Tuning an antibody against a bacterial sugar epimerase

The starting design is an antibody Fv modelled against dTDP-4-dehydrorhamnose 3,5-epimerase from Bacillota. All structures and binding outcomes here are computed, and none has been tested experimentally.

Target: MVVLEQKNGCILLENKKINDNRGWFSVQINADELSKYGFKRIVQLNHSLTLEKGVIRGFNYQAAPFQQMKIVRCVSGSIYSVGVDIDPHSINFGKWVGYVLSADNCKLMLVPRTFAHGFITLEENSEMEYFTDEIYSFESAKSIRFDDPDIGVDWTVNGKICPNENIISEKNRCAGMISDLRKEMA

Starting design: VH: DVKLVESGGGLVKLGGSLKLSCAASGFNVYLYYMSWVRQTPEKRLELVAVIGPFLKFTYYPDTVKGRFTISRDNAQNTLYLQMSSLKSEDTALYYCARGLEPGSNGLGYWGQGTTLTVSS VL: DVVMTQTPLSLPVSLGDQASISCRSSQSFSNSFLQNKIHWYLQKPGQSPKLLIYKVSDRASGVPDRFSGSGSGTDFTLKISRVEAEDLGVYFCSQSLGFSATFGGGTKLEIK

The two are predicted to dock like this:
Amino acid sequence: MVVLEQKNGCILLENKKINDNRGWFSVQINADELSKYGFKRIVQLNHSLTLEKGVIRGFNYQAAPFQQMKIVRCVSGSIYSVGVDIDPHSINFGKWVGYVLSADNCKLMLVPRTFAHGFITLEENSEMEYFTDEIYSFESAKSIRFDDPDIGVDWTVNGKICPNENIISEKNRCAGMISDLRKEMA
Amino acid sequence: DVKLVESGGGLVKLGGSLKLSCAASGFNVYLYYMSWVRQTPEKRLELVAVIGPFLKFTYYPDTVKGRFTISRDNAQNTLYLQMSSLKSEDTALYYCARGLEPGSNGLGYWGQGTTLTVSS
Amino acid sequence: DVVMTQTPLSLPVSLGDQASISCRSSQSFSNSFLQNKIHWYLQKPGQSPKLLIYKVSDRASGVPDRFSGSGSGTDFTLKISRVEAEDLGVYFCSQSLGFSATFGGGTKLEIK
Repeated sequence: MVVLEQKNGCILLENKKINDNRGWFSVQINADELSKYGFKRIVQLNHSLTLEKGVIRGFNYQAAPFQQMKIVRCVSGSIYSVGVDIDPHSINFGKWVGYVLSADNCKLMLVPRTFAHGFITLEENSEMEYFTDEIYSFESAKSIRFDDPDIGVDWTVNGKICPNENIISEKNRCAGMISDLRKEMA
Repeated sequence: DVKLVESGGGLVKLGGSLKLSCAASGFNVYLYYMSWVRQTPEKRLELVAVIGPFLKFTYYPDTVKGRFTISRDNAQNTLYLQMSSLKSEDTALYYCARGLEPGSNGLGYWGQGTTLTVSS
Repeated sequence: DVVMTQTPLSLPVSLGDQASISCRSSQSFSNSFLQNKIHWYLQKPGQSPKLLIYKVSDRASGVPDRFSGSGSGTDFTLKISRVEAEDLGVYFCSQSLGFSATFGGGTKLEIK
């Protein structure tokens, strides 16, 4: 496992593939190595299947005290995984980081506890997995609009994908804006 | 070169309807926040509609909500403003504007405008 | 809605003078995230508004370095170090937080 990039607190990691004439083998999760980046224990493993390409999910986070650090991977297909800094005290508040994760590239994205997370599918039948260091809390679960202009994510991934307009959740229509988190601090 | 050309303005009776068009070139309208901004006879600038990139999310201030509809045609690279139930205070020069950067709505580029006059 | 208040409404100058235009916002823009939402436009006579300064202090393409922007919190300033005839017109400040945009009332820069 090697670090490819650290940006705004997000970490892009790559696992080694060992190839032979039958296929490949890779250790995808090593708890001792992940603890070096502050991911001290695996509490939950979550798995999703998204049937269509161009489907956006998120942005999601949990409020204190149930904030989650996430280790995100793509098990099948491909996704563009995005983290947004939602700490109002951060110099990077509102800045986003995106990485392509796929079954073939064996990459992981570490998303800090003070970030919200979302993704767009780049292939049909994409399966995303993420590990958390804190339990799901319905009362703490919150969302930020994925189309928030103050965040400014390019969900076309430099023109690689056309977002699917027909699959937009009621959760997103009711989601808050990132600027609302600034008001809490005033 | 980014270019925005508005058309469709004219004289309309109170309570009437009109559709404005904005032909865009030099960029794809579906990648940017696109807006309509009007300049009143008193020269004040007022945002009247916003449409988000690649999705159909829209925003309207309360002064026009329910009366104005922004839309776009990605194939023709054209932005529209459908106006109905027009009031005298809707008399203005209407500009089409594009966001500064992909995904943000700061108004970076403006067309030349088209005039709407609402008569009693 | 965030109210943007400009002063002065009219600014008569002689060519070569330094000019200063003030903009006050009804809410604070105190960090880099919020300050990225503050912009200035110039509308020359008979023309549409054009972006002059964005993100408080960044000059738009083709804007001469005699134009400078500054400020934080609720107070923002546009300065012209040496006014030229091409600088005459109406200056607008604005904010673009969230889905909305609001504009100041304008400051007319004109010859004495």

Numbering is sequential along each chain. Binder residues are marked VH or VL, and unmarked residues belong to the target.

The Fv sits mainly on target loops. VH Y33, VH N105 and VL F99 surround P149, and VH Y33 also hydrogen-bonds to the D147 backbone. D150 takes a salt bridge from VL K37 and a hydrogen bond from the VL G98 backbone. On the flanks, VH L31, F54 and L55 cover T156, W155, P163, F146 and I168 between them, while VL F33 lies against F93, G94, D150 and I178. This design is the first running best.

What happens with VH G103S and VL F33Y together?

Result: The mutant is predicted to bind far worse and is dropped. VH G103, in CDR-H3, skims D148, P149 and G152, while VL F33 fills a largely hydrophobic patch. Either added hydroxyl might fit poorly, but the mutant has no reliable pose, and the changes cannot be judged separately.

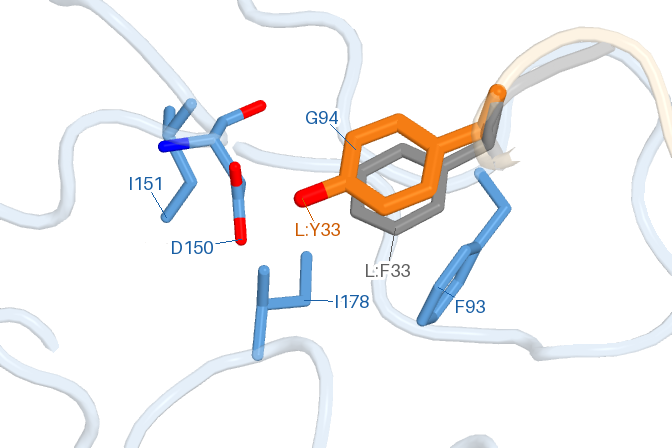
VL F33Y, overlaid on the starting pose near F93, D150 and I178, with the old side chain gray, the new one orange and target residues blue. These views use one predicted model apiece and draw its polar contacts as dashes; some don't hold up in repeat predictions, and the text doesn't count them.

How does VH P102E with VL G98A fare?

Result: It underperforms badly in silico and is set aside. VH P102 grazes G152, and VL G98 bonds to D150 through its backbone. The new pose is too uncertain to read. Glutamate may be unwelcome near this acidic loop, or alanine may crowd D150.

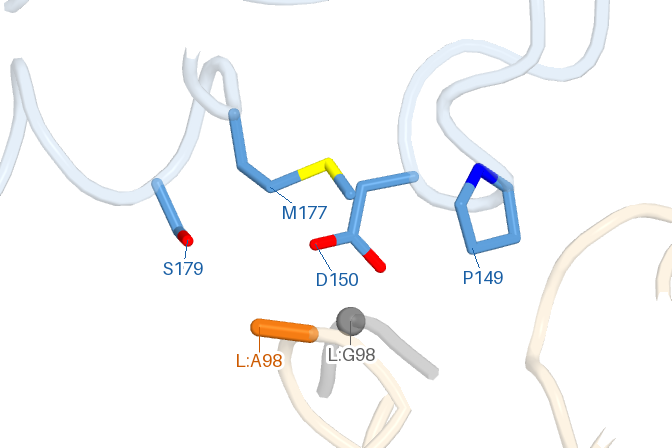
VL G98A beside P149, D150 and M177.

What does VH S104R do?

Result: This change is predicted to be tolerated, without a gain, and is not kept. Serine only brushes P149, whereas arginine packs against it and adds a backbone-to-backbone hydrogen bond. VH L31, F54 and L55 also gain contacts, but VH N105 lets go of P149, so the differences may cancel.

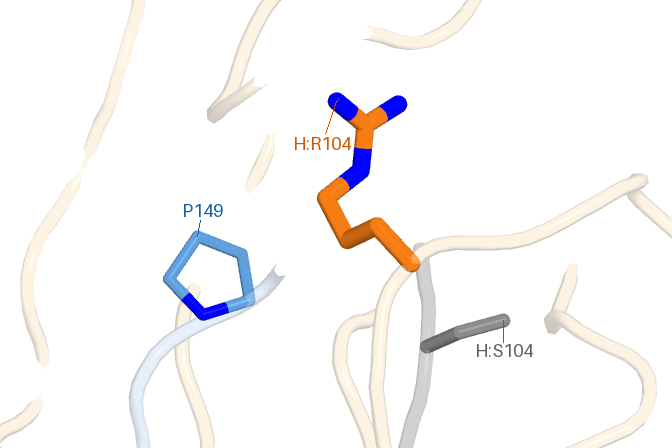
VH S104R next to P149.

What about VH F57Y in CDR-H2?

Result: Predicted binding stays about level, and the running best stands. Phenylalanine lies just within reach of R145, D147 and N172. Tyrosine rests against R145, but its hydroxyl finds no steady partner.

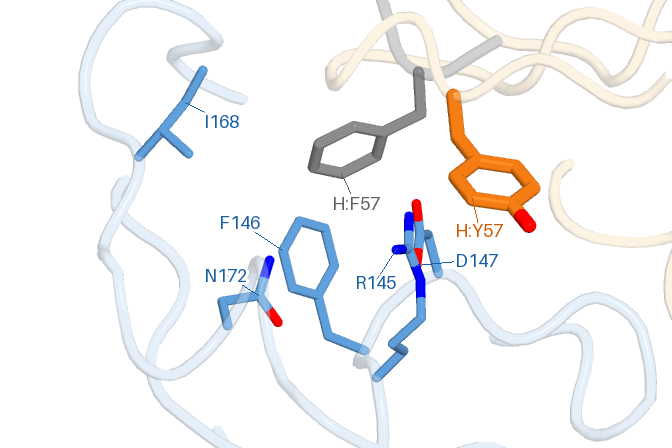
VH F57Y near R145, D147 and N172.

How does VH F57W compare?

Result: It too performs much like the running best in silico and is not adopted. Tryptophan turns the same glancing contacts into packing on R145, which suggests that extra aromatic surface is worth little here.

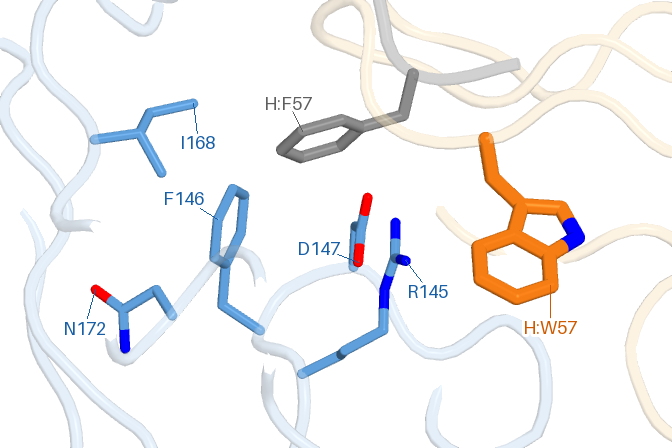
VH F57W near R145, D147 and N172.

What follows from VH G52S?

Result: The mutant is predicted to bind better and becomes the running best. Glycine makes no lasting target contact, while serine reaches lightly toward R145 and D147. Such faint contacts explain little, though a side chain may fill spare room or steady CDR-H2.

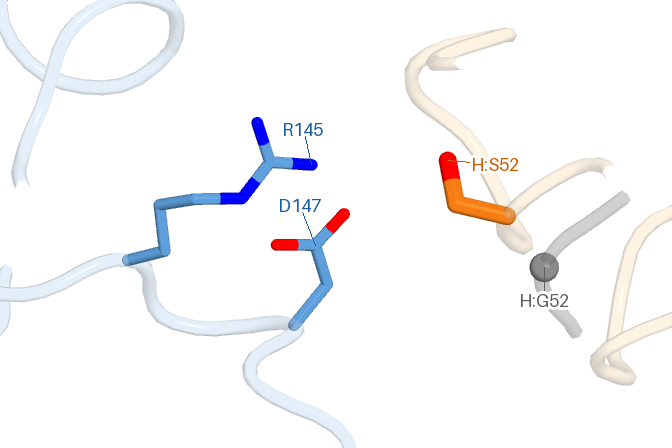
VH G52S with R145 and D147.

What is the effect of VH P53E next door?

Result: It is expected to reduce affinity sharply and is discarded. Proline only grazes D147, and the mutant yields no trustworthy pose. Losing the rigid ring could loosen CDR-H2, and a new negative charge could repel nearby acidic residues.

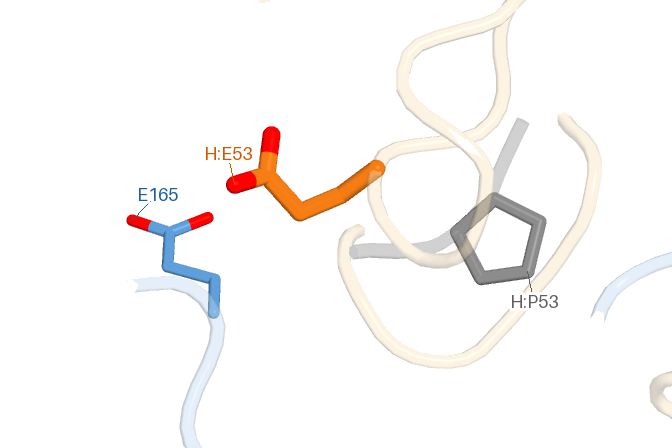
VH P53E, overlaid on the earlier pose, with E165.

How do VH G103L and VH S104L perform as a pair?

Result: The pair is predicted to be severely damaging and is not carried forward. Both original residues skim the target around P149 and G152, and with two leucines the model finds no dependable pose. Crowding is plausible, although the earlier arginine shows that VH 104 can accept bulk.

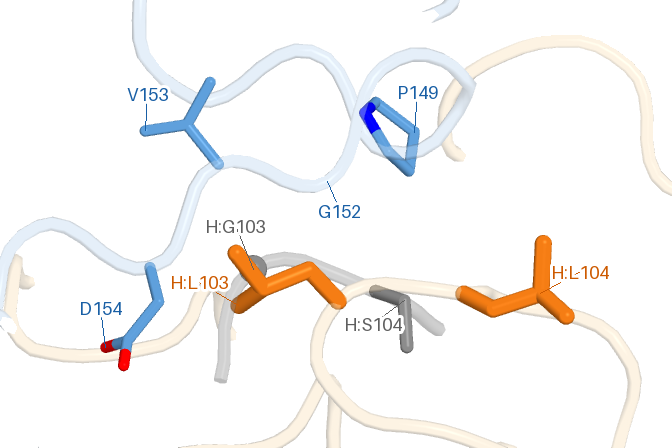
VH G103L and VH S104L beside P149, G152, V153 and D154.

What does VL F99Y in CDR-L3 bring?

Result: This mutant outperforms the running best in silico and replaces it. The ring still packs on P149 and M177, and tyrosine adds a hydrogen bond to R145. VL K37 also gains a bond to the P149 backbone. These polar links probably help in this design, since they cost no packing.

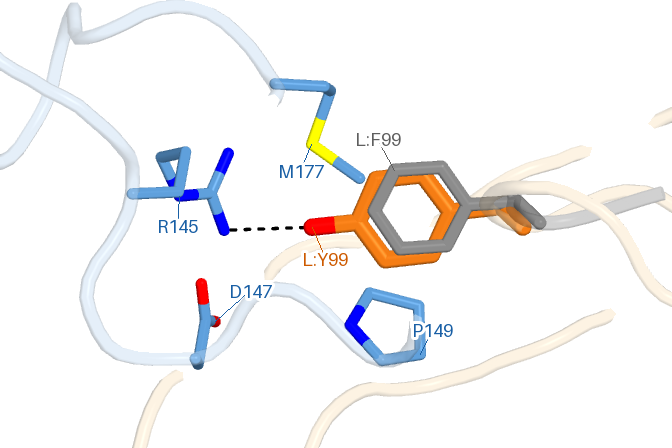
VL F99Y among R145, D147, P149 and M177.

What happens with VH F57S?

Result: The change is expected to enhance affinity and joins the running best. Phenylalanine, by now packed against R145 and R173, gives way to a serine that hydrogen-bonds to R145, and VH F54 gains contact with E165. A short polar side chain seems to suit the arginine better than any of the rings tried.

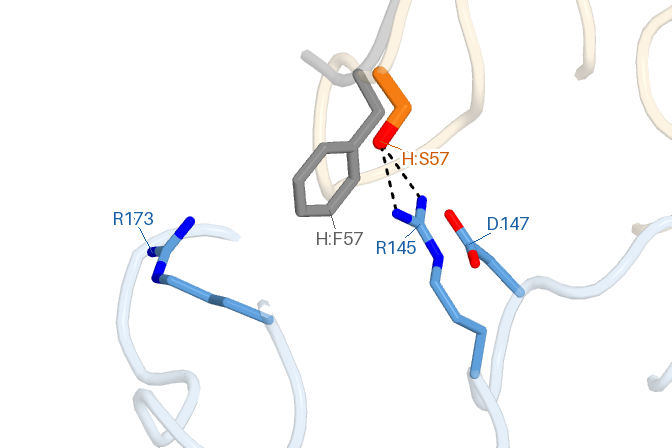
VH F57S with R145, D147 and R173.

How does VH P102Q combined with VL F33L fare?

Result: Predicted binding is much worse, so both are dropped. VH P102 packs on D154, whereas glutamine merely brushes the stretch from G152 to T156. Leucine at VL 33 keeps F93 and D150 but loses G94 and I178. Both sites lose packing, and either could be responsible.

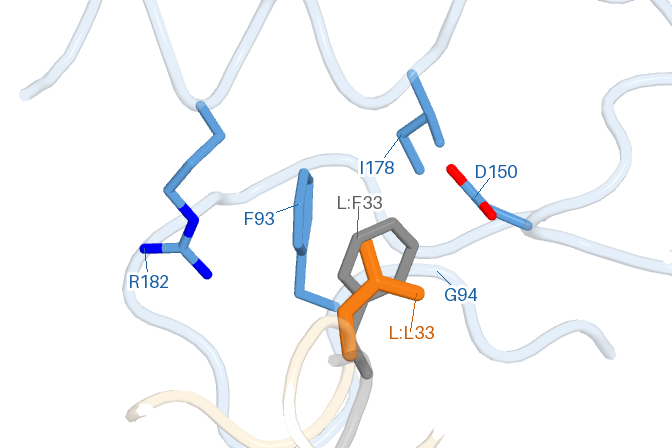
VL F33L against F93, G94, D150 and I178.

What comes of VH S57T with VH E101K?

Result: Together they are predicted to be advantageous, and both enter the running best. Threonine keeps the hydrogen bond to R145 and adds packing, plausibly through its methyl group. VH 101 has no steady target contact before or after, though reversing its charge might suit the acidic surface. Neither change can be credited alone.

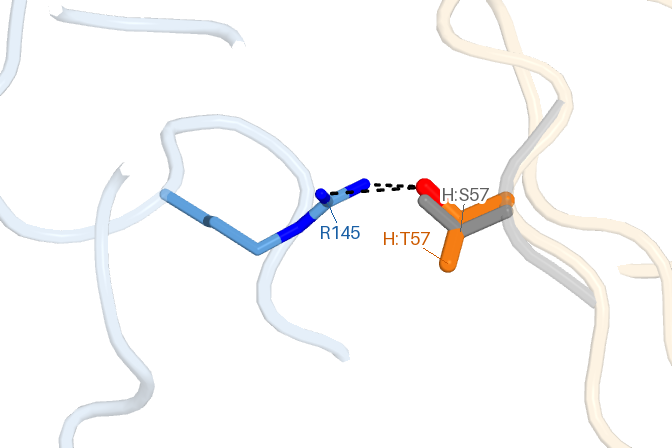
VH S57T beside R145.

What does the reversal VL Y99F do now?

Result: The mutant performs about equally in silico, and tyrosine stays. Phenylalanine gives up the bond to R145 but still packs on P149 and M177. The hydroxyl that helped earlier appears dispensable, perhaps because VH T57 now also bonds to R145.

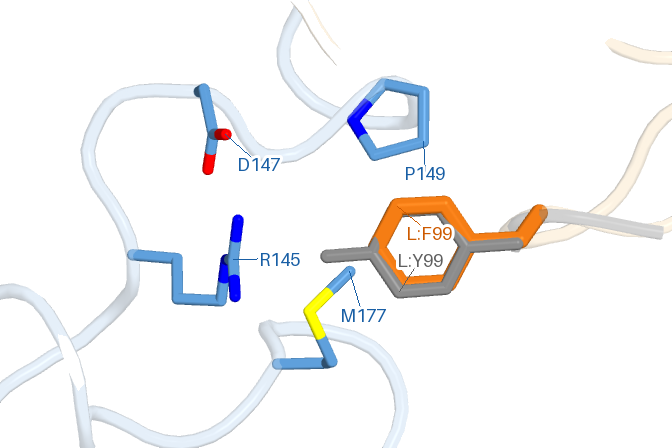
VL Y99F among R145, D147, P149 and M177.

What about VH S52F?

Result: It is predicted to be tolerated but no better, so serine remains. Serine by now hydrogen-bonds to D147, and phenylalanine trades that bond for packing on D147, P149 and M177. VH Y30 gains contacts with P163 and E165, while VH L31 loses P163, and VH F54 and VH R72 lose E165, the latter a salt bridge. The exchanges appear to balance.

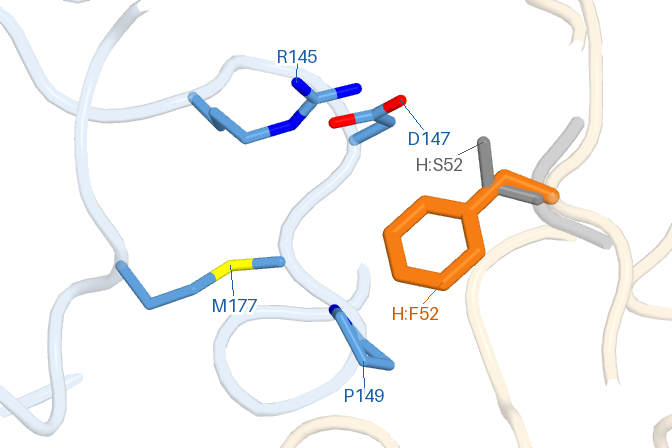
VH S52F with R145, D147, P149 and M177.

How does VH N105L in CDR-H3 perform?

Result: It is expected to reduce affinity greatly and is not kept. Leucine packs on P149 just as asparagine does, and VL K37 shifts its hydrogen bond from the backbone of P149 to that of D150. These contacts do not account for so large a loss, though asparagine may help shape the loop.

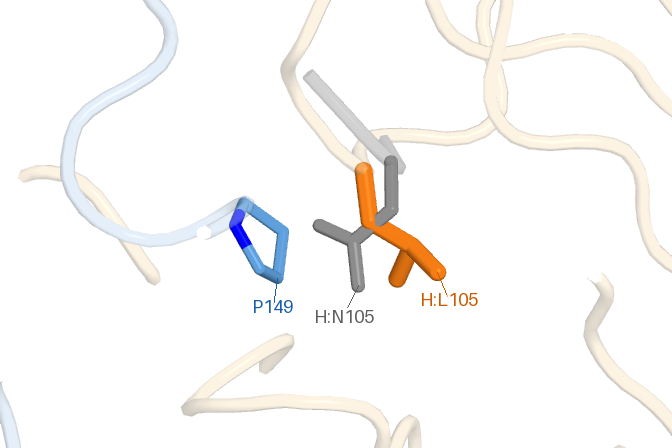
VH N105L next to P149.

The overall best carries VH G52S, VH F57T, VH E101K and VL F99Y. It has a confidently modelled interface and is predicted to bind far better than the start.

Final design: VH: DVKLVESGGGLVKLGGSLKLSCAASGFNVYLYYMSWVRQTPEKRLELVAVISPFLKTTYYPDTVKGRFTISRDNAQNTLYLQMSSLKSEDTALYYCARGLKPGSNGLGYWGQGTTLTVSS VL: DVVMTQTPLSLPVSLGDQASISCRSSQSFSNSFLQNKIHWYLQKPGQSPKLLIYKVSDRASGVPDRFSGSGSGTDFTLKISRVEAEDLGVYFCSQSLGYSATFGGGTKLEIK

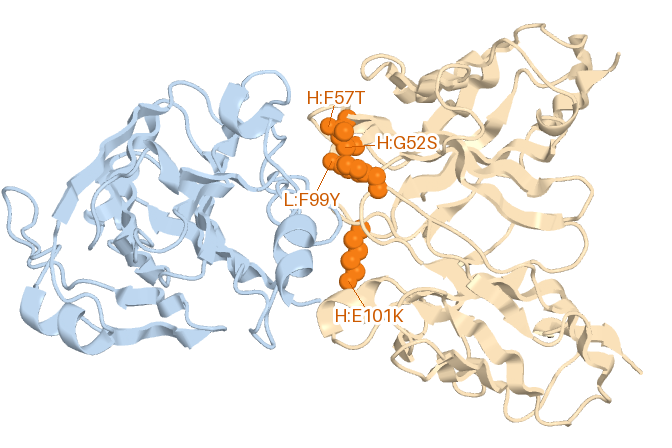
The final complex, with the target pale blue, the binder pale orange and side chains that differ from the start as orange spheres.

The predictions favor a binder centred on the target loop from R145 to D150. Rings at VH 33 and VL 99 cover P149, with either tyrosine or phenylalanine serving at VL 99 in the final setting. VL K37 and the VL G98 backbone hold D150. R145 is best met by serine or threonine at VH 57, where larger rings add nothing. Serine at VH 52 bonds to D147 and does better than glycine, with phenylalanine about its equal.

On the flanks, the favored design keeps hydrophobic VH L31, F54 and L55 over the patch containing F146, W155, P163 and I168, and VL F33 against F93 and I178. Framework residues VH R72 and VH N74 give E165 polar partners.

The predictions argue against glutamate at VH 53 and leucine at VH 105. They also suggest keeping VH P102, VH G103, VL F33 and VL G98, although each was altered only within a damaging pair, so its individual importance remains uncertain.